Antibody variants against a bacterial GFA family protein

The starting design is an antibody Fv, a pair of heavy and light variable domains, modelled as sitting mainly against the C-terminal stretch of a bacterial GFA family protein. All structures and binding outcomes here are computational estimates, and none has been measured.

Target sequence: MALFVCHCNECRRQSASAFGMSYLAPRDDLRLLQGSPKNWQRQADSGNTVNCFFCPVCGTLLWHENSGSPETVTVKAGSLDEPVDFADAIHIWVSRKLPGVDVPQGAAQFLEEPT

Starting design: VH: EVQLVESGGGLVQPGGSLRLSCAASGFKPPFLEMNWVRQAPGKGLEWVGEILDLGFLKTTHYAESVKGRFTISRDDSKNSLYLQMNSLKTEDTAVYYCARGSKGIYGDNNDEYGLAPWGQGTTVTVSS VL: DIVMTQTPLSLSVTPGQPASISCKSSQSVDYDDDNTYFNWVLQKPGQSPQRLIYEASKRASGVPDRFSGSGSGTDFTLKISRVEAEDVGVYYCMQYRKGVTFGQGTKLEIK

A model of the two together, with the target as the first chain:
Amino acid sequence: MALFVCHCNECRRQSASAFGMSYLAPRDDLRLLQGSPKNWQRQADSGNTVNCFFCPVCGTLLWHENSGSPETVTVKAGSLDEPVDFADAIHIWVSRKLPGVDVPQGAAQFLEEPT
Amino acid sequence: EVQLVESGGGLVQPGGSLRLSCAASGFKPPFLEMNWVRQAPGKGLEWVGEILDLGFLKTTHYAESVKGRFTISRDDSKNSLYLQMNSLKTEDTAVYYCARGSKGIYGDNNDEYGLAPWGQGTTVTVSS
Amino acid sequence: DIVMTQTPLSLSVTPGQPASISCKSSQSVDYDDDNTYFNWVLQKPGQSPQRLIYEASKRASGVPDRFSGSGSGTDFTLKISRVEAEDVGVYYCMQYRKGVTFGQGTKLEIK
């Protein structure tokens, strides 16, 4: 399961940070072990519906679902209990990367999304 | 450092099948983005298709001229890329290249967008 | 499909003289103001293609300073300030914004 470091404006806004961090995982690997997440929806530029799940107590964003990829979920890595592992992270939307944020030498990089 | 070597070309009759291989060496990460490009004798370059592999998510895309007849696949255990060509036509006669890219860079000595490196090519001749 | 149209399709150049190749795409291949999914590729006689210019204007590693690329949107130019014998080959423009498509090629020869 590869970590994605996303430098796009939306991921910065949603994370309130320099970049977003997500694991792209099969839906069947998602296990709801805590709380009762709430959701809100938005439209992606593609026209697909993006469903954003968050903790209703603290507001922490937990994962996204996209109607165009129903077999997969985008899990917000910073919300997991395990430390994030940046080894072999794939950096996307590097065309939007903030000055002063470094992409590690040897990392795979895409100007936008791979697809 | 990163090297690609195609093989499997040969002479085949129209309607036949052939499988090309592209062996990769010097790749640090898994294959993420690979392409097939062909060149008919005396003609320019024509993109054939791509495979994008993000582990459990794999996508392929093909040029309209080969869609439904050609299939791109990978075997990570052999560090190899394949092009299965079915229902071959004389128009498919070409040198076939594999190439890495195009939208990603992968942290080796060729950290520049686009197709690179390219293999040496393997020749497919479709003739009766 | 994004169609790439090169002009001229053939050049015959005296050594030391400049050369210029134009490429037009049927639609913009820019991603944003600073980023363009456009390359120039060189195929020398008997060799595999090789990347020459990436992102419209950036020279690939090992490419001499006499090569320069410019342009954005739909209009792109490759210039060779002083052609040398080793520059012989076929030059292709290439877009990779939507799939990959190549221009027809421009064959450069020495007079």

Residues are numbered sequentially along each chain. In CDR-H3, heavy Ile105 pairs its backbone with that of target Gln109, while heavy Tyr106 and Tyr113 cover target Ala108, Phe110 and Leu111. Heavy Leu32 in CDR-H1 meets target Ile90, and CDR-H2 reaches target Phe4, Leu24 to Pro26, and the chain's end. In CDR-L1, light Tyr31 and Tyr37 both touch target Glu112, and light Asp32 forms a salt bridge with target Arg96. Each trial modifies the best design so far, the incumbent, and is compared with it.

Trial 1 combines heavy Tyr113Lys with light Tyr31His and Tyr37Phe. Heavy Tyr113 rests on target Leu111, light Tyr31 on target Trp93, Ser95 and Glu112, and light Tyr37 on target Leu111 and Glu112, hydrogen bonding to the latter. The set is predicted to weaken binding. The variant cannot be placed reliably, but losing a ring over the leucine and a hydroxyl beside the glutamate could both contribute.

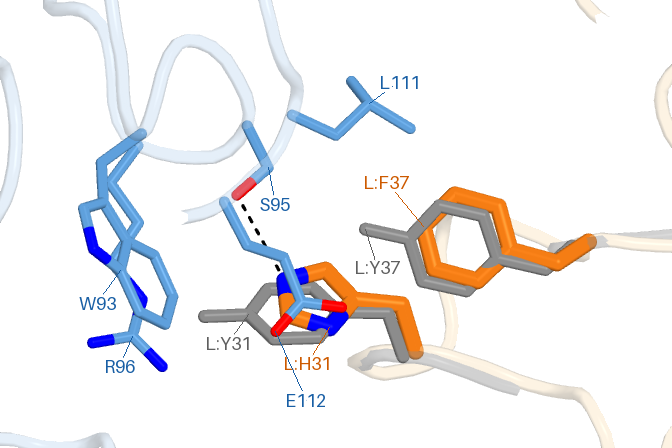
Light Tyr31His and Tyr37Phe near target Trp93, Leu111 and Glu112, with old side chains gray, new ones orange and target residues blue. These views use one predicted model apiece and draw its polar contacts as dashes; a bond that most other predictions lack is treated as absent in the text.

Trial 2 makes heavy Ile105Phe and Gly107Thr. The isoleucine lies against target Gln109, and the glycine grazes target Gly106 and Ala107. This variant is predicted to bind worse. Its contacts are uncertain, though added bulk may hinder the close approach that backbone pairing needs.

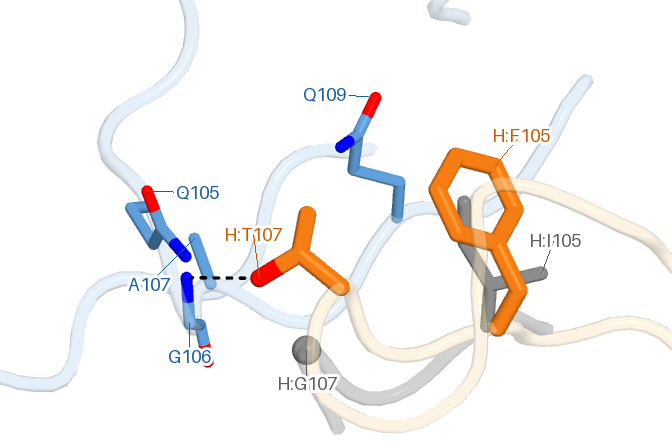
Heavy Ile105Phe and Gly107Thr beside target Gly106, Ala107 and Gln109.

Trial 3 introduces heavy Leu52Ile and Phe56Leu with light Val100Pro. Heavy Leu52 touches target Pro114 and Thr115, heavy Phe56 covers target Leu24 to Pro26, and the valine has no consistent partner. The replacements are predicted to be damaging, so the starting design stays. No dependable pose emerges. Leucine may cover the nonpolar patch less well than a ring, or proline may distort CDR-L3.

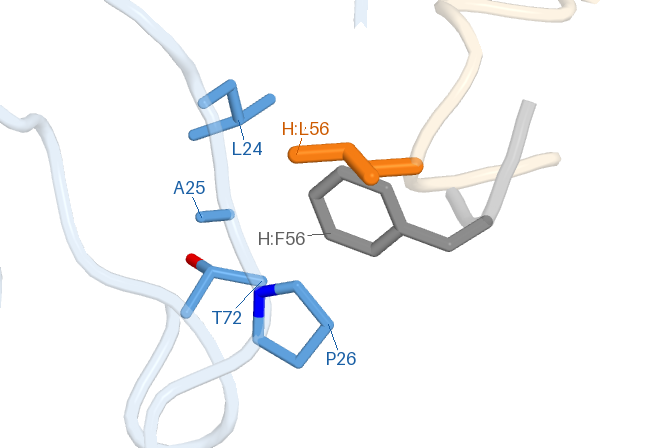
Heavy Phe56Leu, laid onto the incumbent's pose, near target Leu24, Ala25 and Pro26.

Trial 4 pairs heavy Gly104Val with Ile105Thr. The glycine scarcely reaches target Gln109 and Phe110, while the isoleucine both packs and pairs backbones with Gln109. The pair is predicted to strengthen binding and is carried forward. Heavy Val104 now sits against target Ala108 and Phe110, and heavy Thr105 keeps the backbone bond without the packing. Target Phe110 also gains heavy Leu32 as a neighbor and loses heavy Tyr106. Valine plausibly fills nonpolar space that glycine leaves empty, although the two replacements cannot be credited separately.

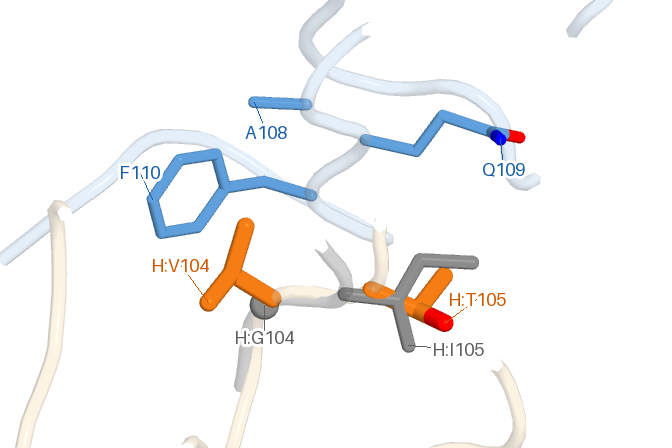
Heavy Gly104Val and Ile105Thr with target Ala108, Gln109 and Phe110.

Trial 5 tests heavy Leu32Ala and Tyr113Val with light Tyr31Met. Heavy Leu32 contacts target Ile90 and Phe110. Heavy Tyr113 here lies on target Gln109 and Leu111, bonding to the former's backbone, and light Tyr31 meets target Trp93 and Glu112. Binding is predicted to weaken greatly. The new geometry is unclear, but shorter heavy-chain side chains would probably leave hydrophobic target surface uncovered.

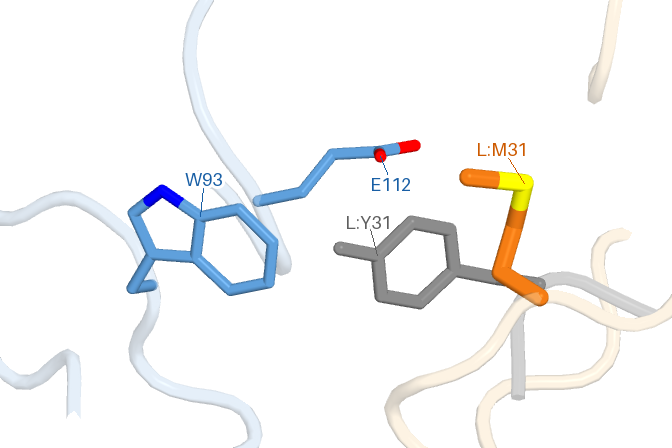
Light Tyr31Met, overlaid on the incumbent's pose, beside target Trp93 and Glu112.

Trial 6 makes heavy Val104Lys and Tyr113Gln, replacing residues that together span target Ala108 to Leu111. The variant is predicted to bind far worse and has no trustworthy placement. Flexible, polar side chains are likely poor partners for this largely nonpolar stretch, since burying them costs their interactions with water.

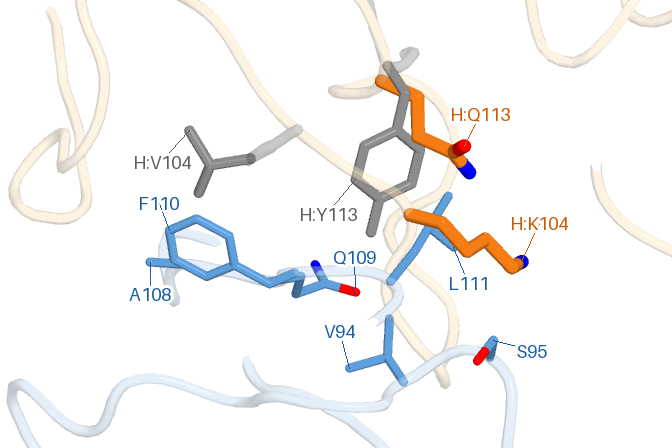
Heavy Val104Lys and Tyr113Gln, laid onto the incumbent's pose, along target Ala108 to Leu111.

Trial 7 joins heavy Thr59Ser and Thr105Leu to light Tyr37Phe. Heavy Thr59 only brushes target Thr115, heavy Thr105 pairs with the target Gln109 backbone, and light Tyr37 touches target Leu111 and bonds to Glu112. The combination is predicted to be very damaging, and its contacts cannot be assigned. Phenylalanine lacks the bonding hydroxyl, and leucine might shift CDR-H3, but neither cause is isolated.

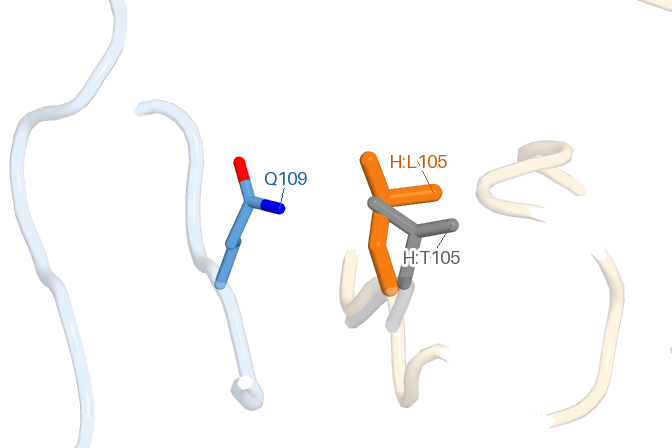
Heavy Thr105Leu next to target Gln109.

Trial 8 changes the light chain with Tyr31Arg, Asn35Ser and Glu55Thr. The tyrosine lies against target Trp93 and Glu112, while the asparagine and glutamate make glancing contact with target Ser95 and Leu111, respectively. Predicted to bind better, this variant becomes the incumbent. Light Arg31 forms salt bridges with target Glu112 and Glu113 and bonds to the Thr115 backbone. Light Ser35 touches target Leu111 and bonds to Glu112, while light Thr55 stays peripheral. In exchange, light Tyr37 loses its hydrogen bond, and light Asp32 leaves target Arg96 for a backbone-mediated bond with Glu112, bringing like charges close. Adding a positive charge and removing a negative one probably suits the target's acidic tail.

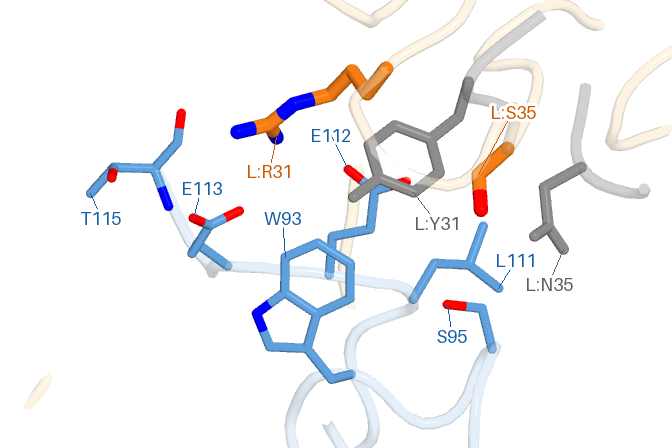
Light Tyr31Arg and Asn35Ser among target Leu111, Glu112, Glu113 and Thr115.

Trial 9 combines heavy Phe56Ile and Val104Pro with the reversion light Thr55Glu. The phenylalanine covers target Leu24 to Pro26 and Thr72, the valine meets target Ala108 and Phe110, and the threonine skims target Leu111. A large loss of binding is predicted, with no clear pose. Removing the ring, constraining the loop with proline and restoring a negative charge are all possible causes.

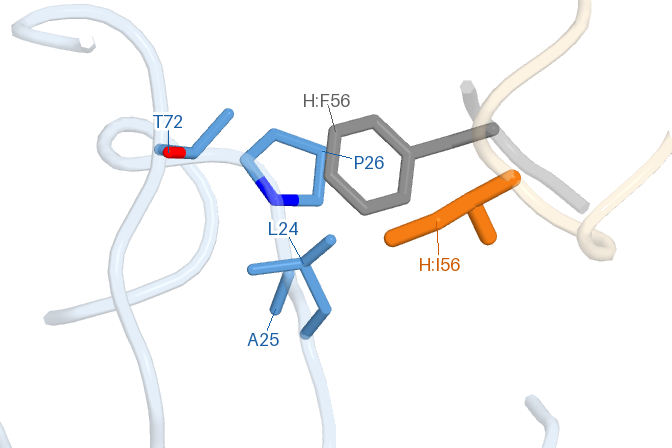
Heavy Phe56Ile, overlaid on the incumbent's pose, near target Leu24 to Pro26 and Thr72.

Trial 10 brings in heavy Tyr106Thr with light Asp32Tyr and Ser35Thr. Heavy Tyr106 pairs backbones with target Gly106 and packs there and on Ala108. Light Asp32 touches target Trp93, light Ser35 touches target Leu111, and both bond to Glu112. The set is predicted to weaken binding sharply, despite removing an acid near the target's glutamates. Without a reliable structure, the contacts do not explain why.

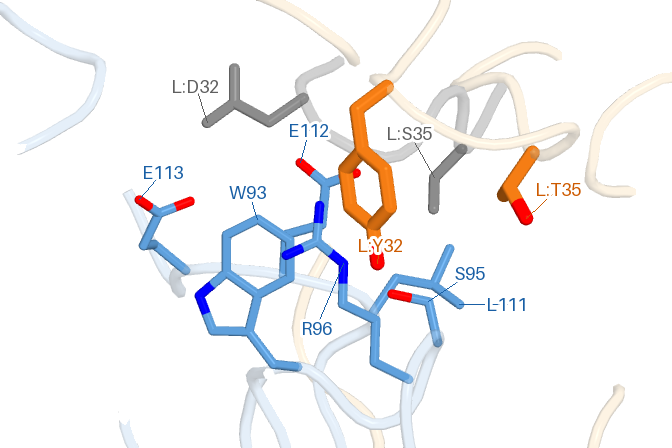
Light Asp32Tyr and Ser35Thr, laid onto the incumbent's pose, near target Trp93, Leu111 and Glu112.

Trial 11 replaces three tyrosines through heavy Tyr106Glu, heavy Tyr113Leu and light Tyr37Asp. The first lies along target Gly106 and Ala108, the second on Phe110 and Leu111, and the third on Leu111. This is predicted to be severely damaging. The arrangement is unresolved, but carboxylates and a smaller leucine seem unlikely to replace broad aromatic cover.

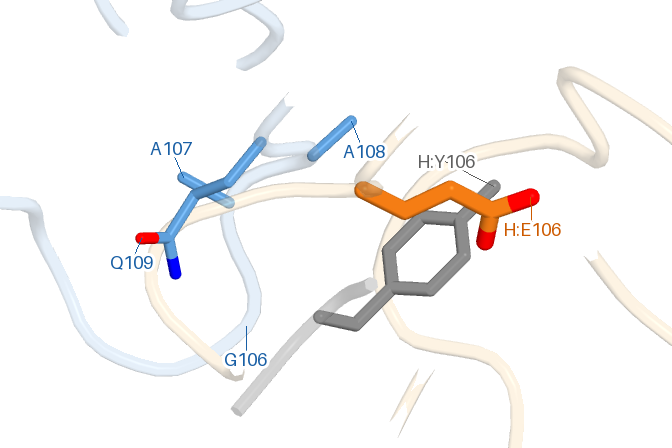
Heavy Tyr106Glu, overlaid on the incumbent's pose, beside target Gly106 to Gln109.

Trial 12 makes heavy Lys103Leu and Tyr106Phe. The lysine leans on target Phe110, and the tyrosine on target Gly106 and Ala108. The variant is predicted to bind much worse, and no firm pose shows why. The lysine's reach or charge may matter, or the tyrosine's hydroxyl. Greater hydrophobicity evidently does not guarantee a better prediction.

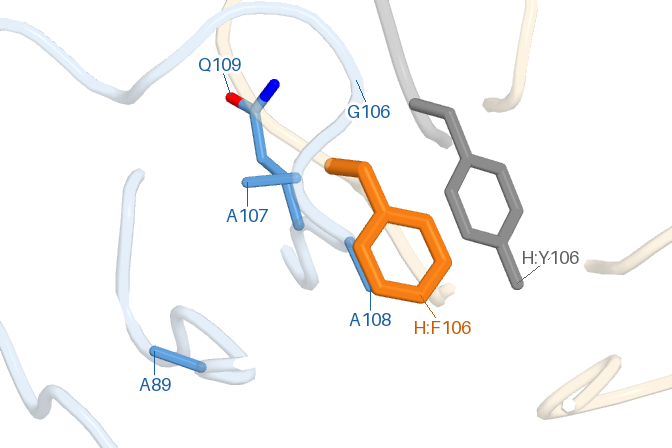
Heavy Tyr106Phe, laid onto the incumbent's pose, near target Ala89 and Gly106 to Gln109.

Trial 13 combines heavy Leu52Met with light Arg31Thr and the reversion Ser35Asn. The leucine contacts target Phe110 and Pro114, the arginine bridges target Glu112 and Glu113, and the serine meets target Leu111 and Glu112. Together they are predicted to be advantageous, and all three are kept. Heavy Met52 retains the leucine's partners. Light Thr31 and Asn35 each pack against and hydrogen bond to target Glu112, and the asparagine also bonds to target Ser95, which loses its bond to light Asp33. Light Asp32 gives up both its bond and its like-charge contact with target Glu112. Neutral hydrogen bonds and reduced repulsion may outweigh the lost salt bridges, though methionine could also contribute.

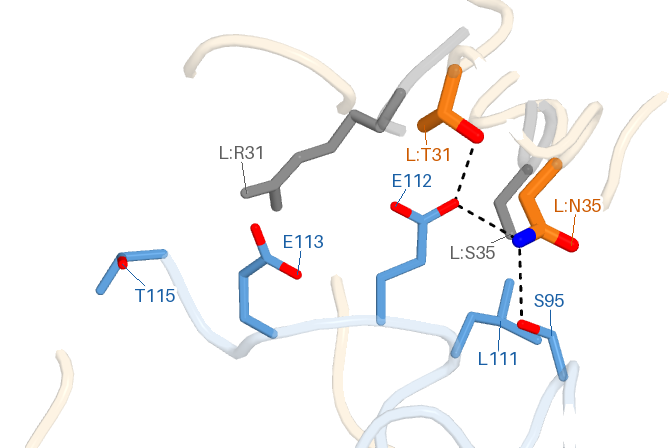
Light Arg31Thr and Ser35Asn with target Ser95, Leu111, Glu112 and Glu113.

Trial 14 tests heavy Tyr106His and Tyr113Arg with light Asn35Val. The tyrosines cover target Ala108, Phe110 and Leu111, and the asparagine bonds to target Ser95 and Glu112. Predicted binding falls steeply. The new contacts are in doubt, but valine cannot make side-chain hydrogen bonds, and arginine probably fits the nonpolar patch poorly.

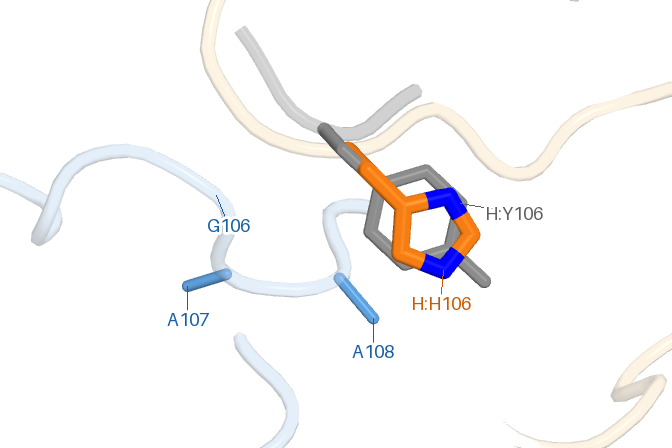
Heavy Tyr106His beside target Gly106, Ala107 and Ala108.

Trial 15 makes heavy Leu54Ile, Val104Phe and Tyr113Arg. The leucine now rests on target Pro114, the valine on target Ala108 and Phe110, and the tyrosine on target Phe110 and Leu111. The result is predicted to bind far worse and cannot be positioned with confidence. Phenylalanine may overfill the valine's space, while arginine again puts charge where a ring lay.

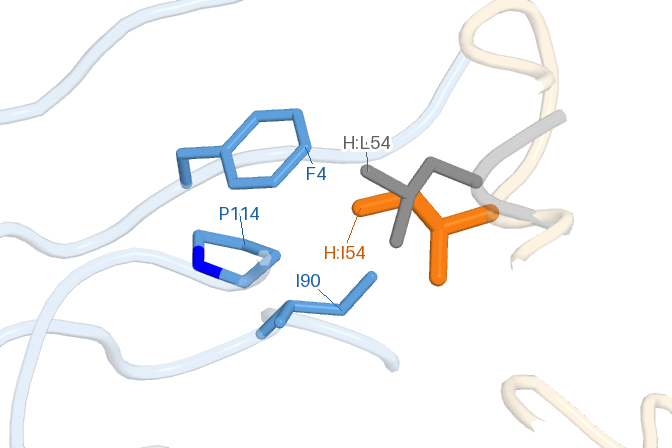
Heavy Leu54Ile near target Phe4, Ile90 and Pro114.

Trial 16 pairs heavy Asp108Gln with light Thr31Tyr. The aspartate has no lasting target contact, and the threonine hydrogen bonds to target Glu112. The pair is predicted to weaken binding, so the incumbent stands. Heavy Gln108 reaches target Gln105, and heavy Gly107 and Asn109 gain hydrogen bonds to the target. Light Tyr31 lies against target Trp93 and Glu112 without the threonine's bond. Light Asp33 escapes repulsion from target Glu112 but loses its Trp93 contact and Arg96 salt bridge. The light-chain losses may outweigh the heavy-chain gains.

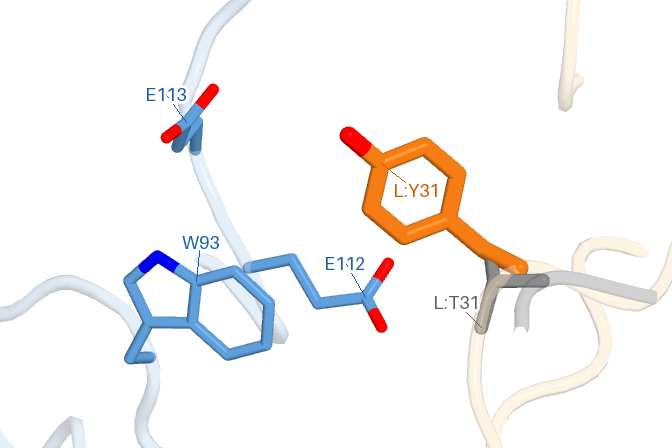
Light Thr31Tyr with target Trp93, Glu112 and Glu113.

The best design overall is that of trial 13, which differs from the start by heavy Leu52Met, Gly104Val and Ile105Thr and light Tyr31Thr and Glu55Thr. It is predicted to bind far better than the start, with moderate confidence in its modelled interface.

Final design: VH: EVQLVESGGGLVQPGGSLRLSCAASGFKPPFLEMNWVRQAPGKGLEWVGEIMDLGFLKTTHYAESVKGRFTISRDDSKNSLYLQMNSLKTEDTAVYYCARGSKVTYGDNNDEYGLAPWGQGTTVTVSS VL: DIVMTQTPLSLSVTPGQPASISCKSSQSVDTDDDNTYFNWVLQKPGQSPQRLIYTASKRASGVPDRFSGSGSGTDFTLKISRVEAEDVGVYYCMQYRKGVTFGQGTKLEIK

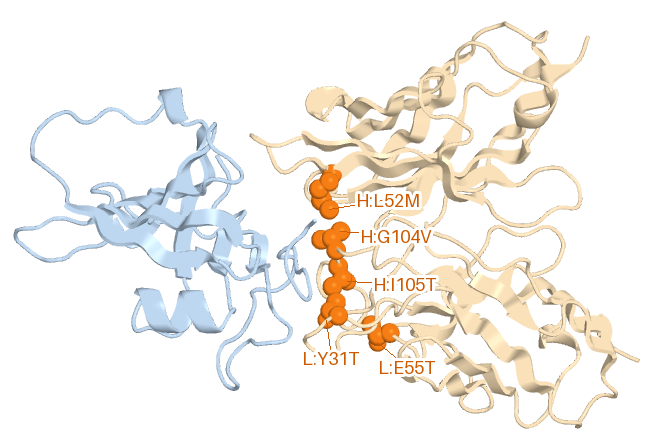
The whole final complex, with the target pale blue, the binder pale orange and side chains that differ from the start as orange spheres.

The predictions favor a binder that follows the target's C-terminal backbone and covers its nonpolar side chains. Heavy Thr105 and Tyr106 supply backbone bonds to target Gln109 and Gly106. A compact hydrophobic residue, heavy Val104, suits target Ala108 and Phe110, with heavy Leu32, Met52 and Lys103 also surrounding that ring. Tyrosines are favored at heavy 106 over target Ala108, and at heavy 113 and light 37 over target Leu111, as is heavy Phe56 against target Leu24. Around target Glu112 and Ser95, the preference is for small, neutral hydrogen bonders at light 31 and 35, with light Asp33 facing target Arg96.

The predictions disfavor replacing those aromatic residues, putting lysine, proline or a large ring at heavy 104, and placing leucine or phenylalanine at heavy 105. Because every trial changes several residues, each of these single-position preferences remains an inference.